A binder to this site on Protein vraC, from Bacillales, faces two kinds of chemistry side by side. Helices present aromatic and aliphatic side chains, while a neighbouring strand offers backbone hydrogen-bonding groups among polar and charged residues. Here a nanobody (VHH) has to accommodate both. All structures and binding outcomes below come from computation, not from measurement.

Target sequence: MPHYLKDGHEQQEMVFHKKDVEAYNQLFKRSNSTDVSPLYCASLWPEFELFKPFISTNLLLKSTEIEQYHPLKIDVIYQVRLTLIEQKKIRQFIKYSFEMKINKNRTNCIYIMQTFLEKV

Starting nanobody: QVQLVESGGGMVQPGGSLRLSCAASGFTVGDYRMSWVRRAPGKGPEWVSDIKAGSDDTYYADSVKGRFTISRDNAKNTLYLQMNSLKPEDTALYYCVKGKESGNKIRASWGQGTQVTVSS

Backbone model:
């Protein structure tokens, strides 16, 4: 793993494009098709290099916890930070906890915690 | 302790049908928002269908409307996904997801998934 993975974080600039947001919002028949769903944001973890070593493992997503402080807007640049905050062996599993923060101008808009289990 | 155990996946030819089941324990399925989410190889999660707590209101992604039907049986504490007219694009690991929204917080608990493979 590269050095930044020992520090356990990665940051990217992201834009939520209209077509992707609208495709997602159709699932829930949302009245405002331009709202960026916090659950859609929670699906972005595969976009990060920090997560790539785990894509080839049999990771099971166990829980997602989201706290939304501010709404997100289509076609606005956000800073998205993914952090591996916990890696712990529990019996026959390794537990991984990933934190994702979506920020604009130093303000945290969405906080996401996702827990994965890998059977060893 | 919350458990979600999916079953009913398998290999099927295009045009075929499968019925997925999600047996739940530790909570009552009728009391929570329940979803089916799928993940195709190398891709992030895609929300496929949703059923609201305490009602029969159901929602579907555009790609599955008219082909998939979400339902639940509160007496058996089980969530179902009836999948008809299956296409190769439906190939994925299908997860049962328990959701809860409270104020600005969203929580989701995920099952281990059941594999659906649609190929000639």

Residues are numbered sequentially along each chain, not by an antibody scheme. In the starting model, the nanobody's N104, I106 and A108 in CDR3, followed by framework W110, pair backbone to backbone with the target strand at Q68, I66, T64 and K62. On the helical side, the nanobody's R33, W47 and D50 gather around target F28. Each variant is made from, and compared with, the current lead, which at first is this starting design. All mutations are in the nanobody.

The first variant combines R33L in CDR1 with K105M and I106L in CDR3, and computed binding goes down sharply. In the lead, R33 rests against target F28 and K105 against target E67, while I106 fits against target P38 and I66. The variant cannot be placed reliably on the target, so its contacts are unknown and the loss cannot be assigned to any one mutation.

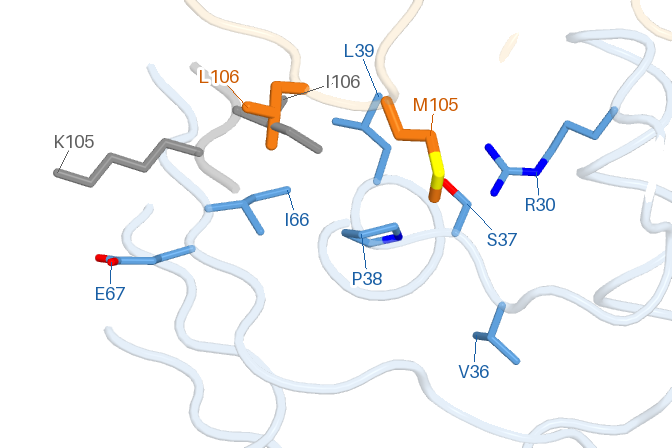
I106L and K105M overlaid on the lead's pose near target P38, L39, I66 and E67, with old side chains gray, new ones orange and target residues blue. The close-ups each come from a single predicted structure, whose polar contacts are dashed; the text counts only contacts that most of the models share.

N104L, alone in CDR3, gives a large predicted loss. Besides pairing with target Q68 through its main chain, the asparagine uses its side chain to hydrogen-bond to the backbone of that residue. Leucine is similar in size but has no polar group. No dependable pose emerges, so the missing amide is a plausible explanation only.

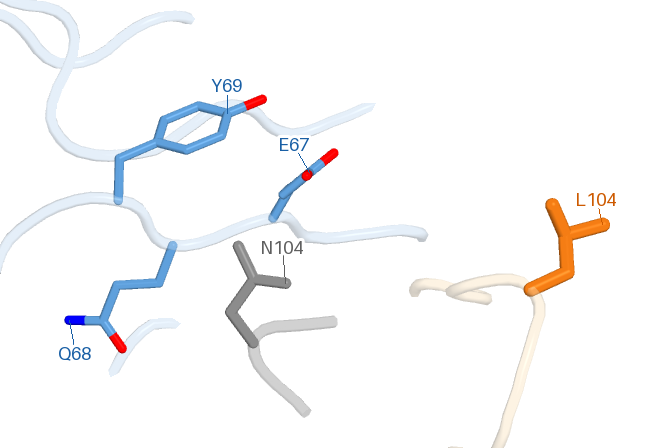
N104L overlaid on the lead's pose beside target E67, Q68 and Y69.

With D50G in CDR2, the predicted effect is negative. The aspartate lies against the ring of target F28, and glycine leaves nothing in its place. Lost packing or a more flexible backbone could be responsible, although the variant's binding mode is uncertain.

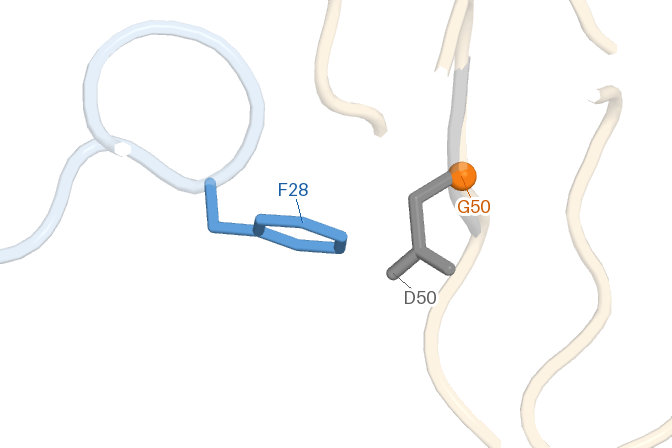
D50G overlaid on the lead's pose next to target F28.

Y59V in CDR2, together with A108S and S109Y in CDR3, is expected to reduce affinity greatly. In the lead, Y59 leans on target K29, A108 pairs with the backbone of target T64, and S109 only grazes target K62. The mutations remove one aromatic ring, add another and put a hydroxyl beside the strand. Without a trustworthy model of the complex, their effects remain entangled.

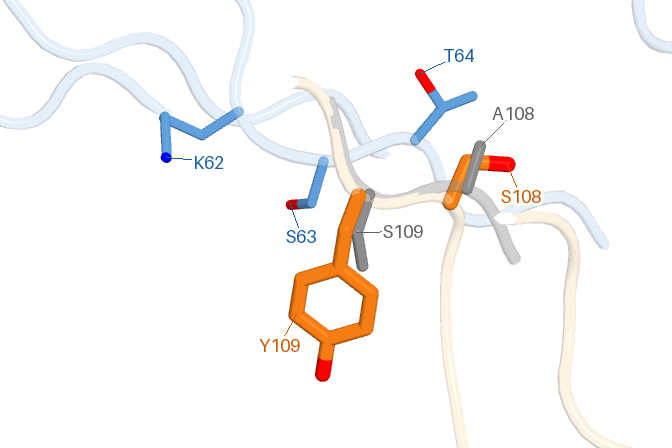
A108S and S109Y overlaid on the lead's pose along target K62, S63 and T64.

G99R changes a single CDR3 residue, and computed binding goes up. The glycine has no lasting contact with the target, whereas the arginine reaches target F28 and L39. The benefit probably comes from packing: arginine has a long aliphatic stem and a flat guanidinium group, both able to lie against nonpolar surfaces. This variant becomes the current lead.

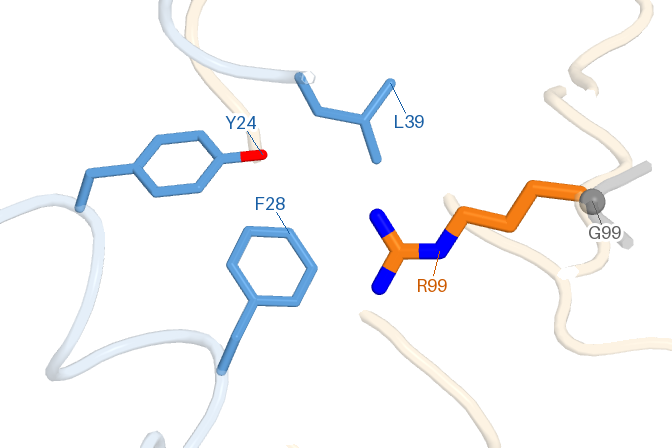
G99R with target Y24, F28 and L39.

For A108L in CDR3, the predicted effect is neutral. Leucine keeps the backbone hydrogen bond to target T64 and adds packing against target L39 and T64. Nearby, the nanobody's R107 settles against target E65, but its I106 loses contact with target P38. These changes may offset one another, a reminder that a new contact need not improve the whole interface. The lead keeps its alanine.

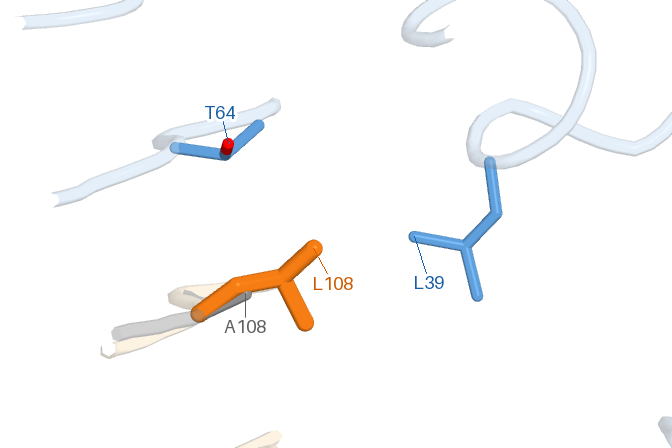
A108L with target L39 and T64.

Making N104K, I106F and A108H together in CDR3 brings a large predicted loss. All three positions pair with the target strand, and in the current lead I106 also nestles among target P38, L39 and I66. Bulkier side chains might keep the two backbones from meeting, and the asparagine amide is gone too, but the modelled pose is too uncertain to confirm either idea.

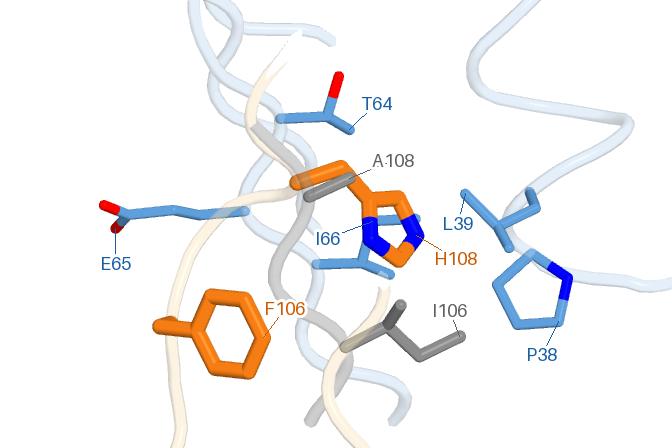
I106F and A108H overlaid on the lead's pose near target P38, L39, T64 and I66.

The next variant carries Y59Q in CDR2 with N104V and I106Y in CDR3, and its predicted effect is strongly negative. It replaces the ring that meets target K29, the amide that bonds to target Q68, and the aliphatic group beside target P38, L39 and I66. Tyrosine may be too large or too polar for that patch, though no reliable complex is available to single it out.

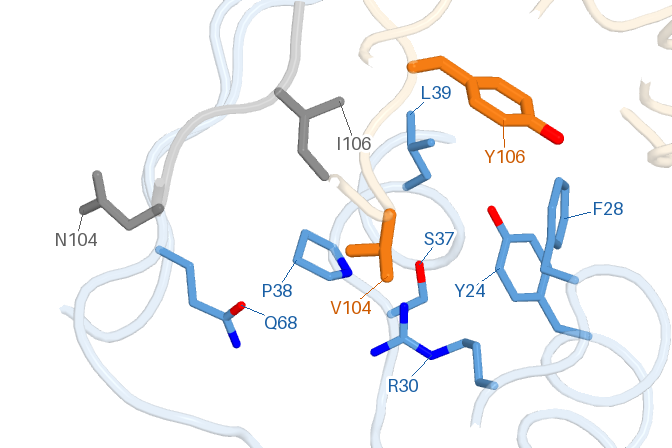
I106Y and N104V overlaid on the lead's pose near target F28, P38, L39 and Q68.

With D50S in CDR2, computed binding goes down steeply. Serine remains polar, but it is shorter than the aspartate that touches target F28 and carries no charge. The variant's placement is unresolved. Taken with D50G, the result suggests that this position needs the reach of aspartate, its charge, or both.

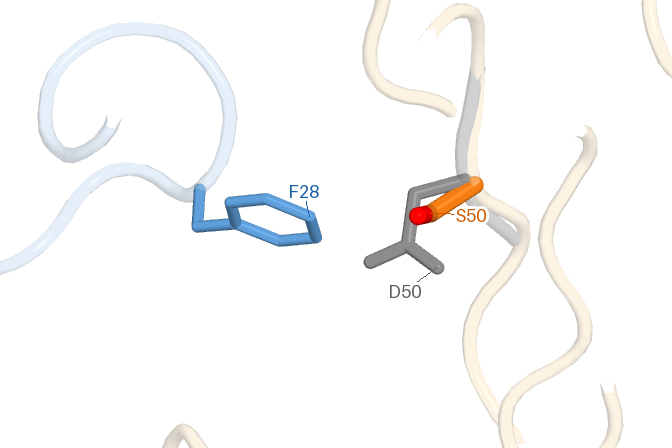
D50S overlaid on the lead's pose beside target F28.

R33H in CDR1, combined with K100D and A108L in CDR3, yields a large predicted gain. L108 again packs against target L39 and T64 while keeping its backbone hydrogen bond. R33 only brushes target F28 in the lead, H33 has no persistent target contact, and neither lysine nor aspartate at position 100 has one. A hydrogen bond from the nanobody's D62 to target Q26 disappears.

These contacts do not explain the size of the gain. Since A108L alone is neutral on the same lead, one or both of the other mutations seem to matter, perhaps by lowering the positive charge of the loops or by helping them accommodate the leucine. All three are carried forward, alongside G99R, in the new lead.

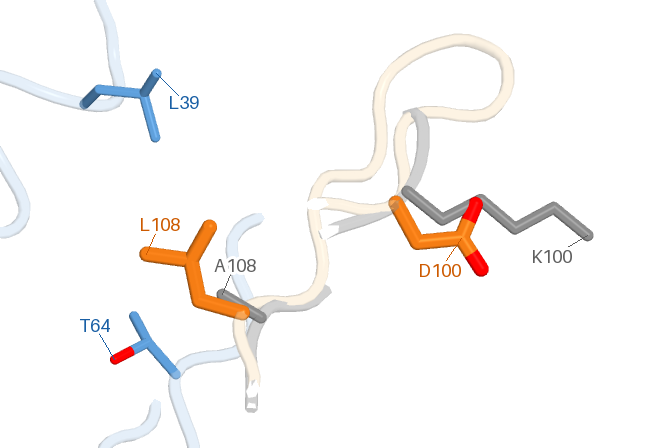
A108L and K100D with target L39 and T64.

Y59R in CDR2, with R107K and L108R in CDR3, is expected to reduce affinity substantially. In the current lead, Y59 covers target L27 and K29, R107 lies along target E65, and L108 sits against target L39 and T64. Burying a charge beside target L39 could be costly, but the variant has no well-defined pose and the other mutations may contribute.

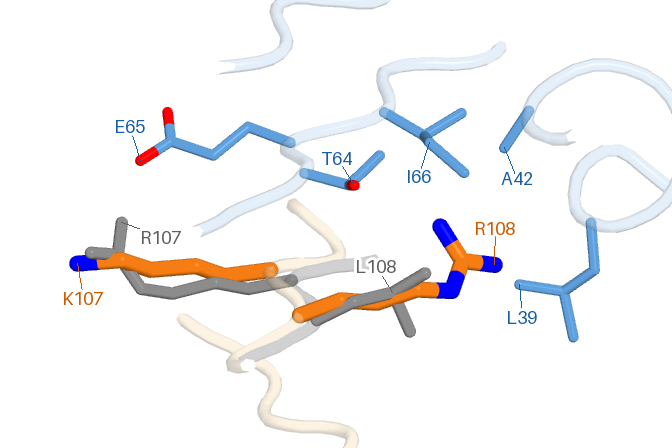
L108R and R107K overlaid on the lead's pose near target L39, T64 and E65.

When G30R in CDR1 accompanies R99S and R107D in CDR3, computed binding goes down. Serine gives up the packing of R99 against target F28 and L39, and D107 puts a negative charge close to target E65, where the arginine had rested. The new arginine at position 30 makes no stable target contact. Elsewhere, the nanobody's E101 gains a salt bridge with the target's own R30, apparently too little to make up for lost packing and likely repulsion.

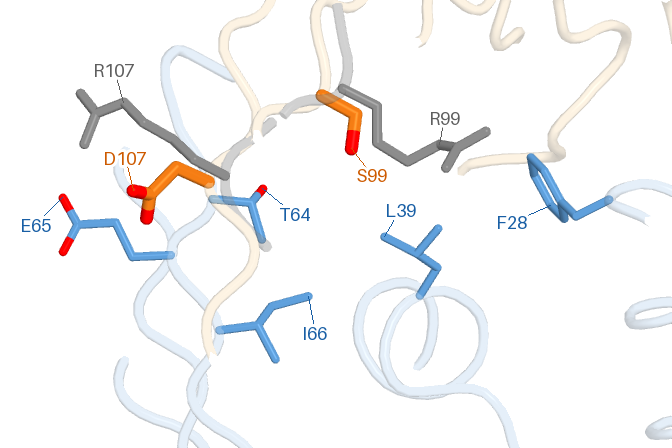
R107D and R99S with target F28, L39 and E65.

G54N in CDR2 leaves computed binding essentially unchanged. Neither glycine nor asparagine engages the target consistently, as would be expected of a position outside the interface. The mutation is not kept.

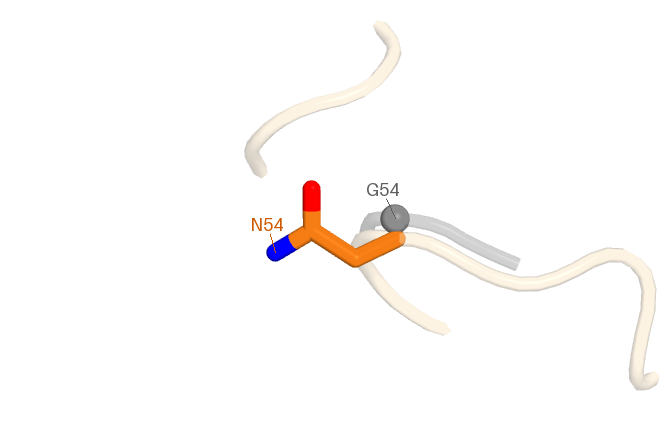
G54N, with no target residue near enough to be drawn.

The CDR3 mutations R99Q, K105R and L108I together produce a large predicted loss. Q99 still touches target L39 but no longer target F28. I108 retains the partners of the leucine, yet the nanobody's I106 loses its contact with target L39, possibly because isoleucine branches closer to the backbone and alters the local fit. R105 adds a salt bridge to target E67. As with E101 earlier, a new ion pair does not appear to compensate for poorer packing around target F28 and L39.

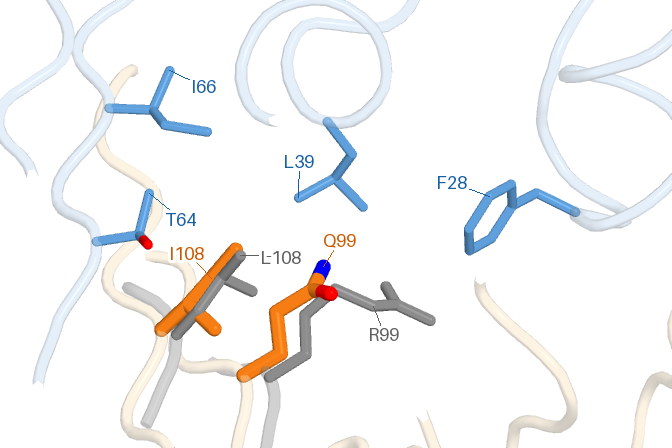
L108I and R99Q with target F28, L39, T64 and I66.

For N104Q, K105N and S109N, all in CDR3, the predicted effect is strongly negative. Q104 keeps the main-chain pairing with target Q68 but loses the side-chain hydrogen bond, suggesting that the length of the amide side chain matters. N105 only skims target I66 and E67, where the lysine had packed against the glutamate, and position 109 remains marginal to target K62. The nanobody also shifts on the target, which makes individual effects hard to separate.

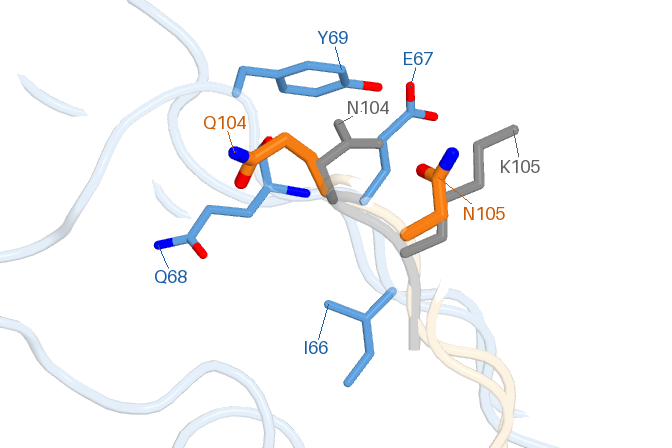
N104Q and K105N with target I66, E67, Q68 and Y69.

D50S, now made in the current lead, is expected to reduce affinity greatly. Serine makes no sustained contact with target F28, and the nanobody's framework W47 loses its packing against target Y24. The aspartate may therefore both touch the target and help position the neighbouring tryptophan, which would fit the losses predicted for glycine and serine alike.

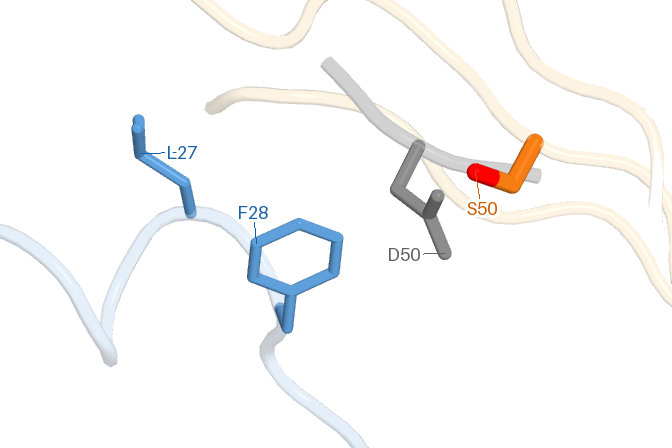
D50S with target L27 and F28.

The best design overall carries R33H, G99R, K100D and A108L. It shows a large predicted gain over the starting nanobody, and its interface is modelled with confidence.

Final sequence: QVQLVESGGGMVQPGGSLRLSCAASGFTVGDYHMSWVRRAPGKGPEWVSDIKAGSDDTYYADSVKGRFTISRDNAKNTLYLQMNSLKPEDTALYYCVKRDESGNKIRLSWGQGTQVTVSS

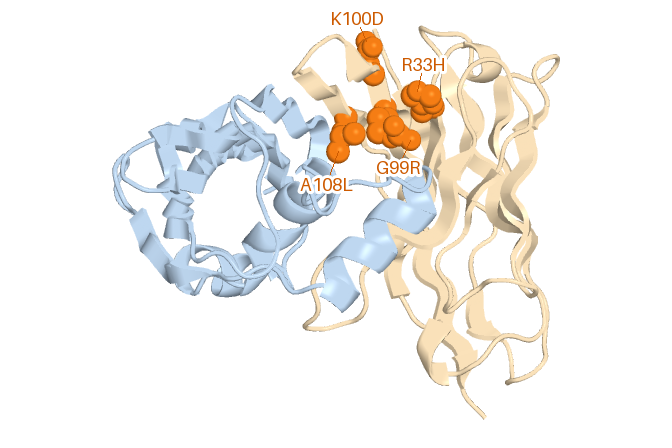
The whole final complex, with the target pale blue, the nanobody pale orange and the side chains that differ from the start as orange spheres.

The predictions favor a binder that pairs with the target strand from K62 to Q68 while covering the nonpolar patch around target F28 and L39. Along the strand, they favor the binder's N104 for its short hydrogen-bonding amide, aliphatic I106 and L108, and aromatic W110, with long, positive K105 and R107 facing the target's glutamates. On the helical side, they favor the binder's aromatic W47 and Y59, aspartate at 50 and an arginine at 99 that reaches both target F28 and L39. Single mutations support the choices at 50, 99 and 104; the others rest on contacts or combined changes, and L108 brings a predicted gain only in company with H33 and D100.

The predictions argue against shrinking the binder's side chains at 50 or 99 and against replacing N104. More tentatively, they disfavor aromatic bulk at 106, a negative charge at 107, a polar or charged group at 108, and giving up packing on the nonpolar patch in exchange for a salt bridge.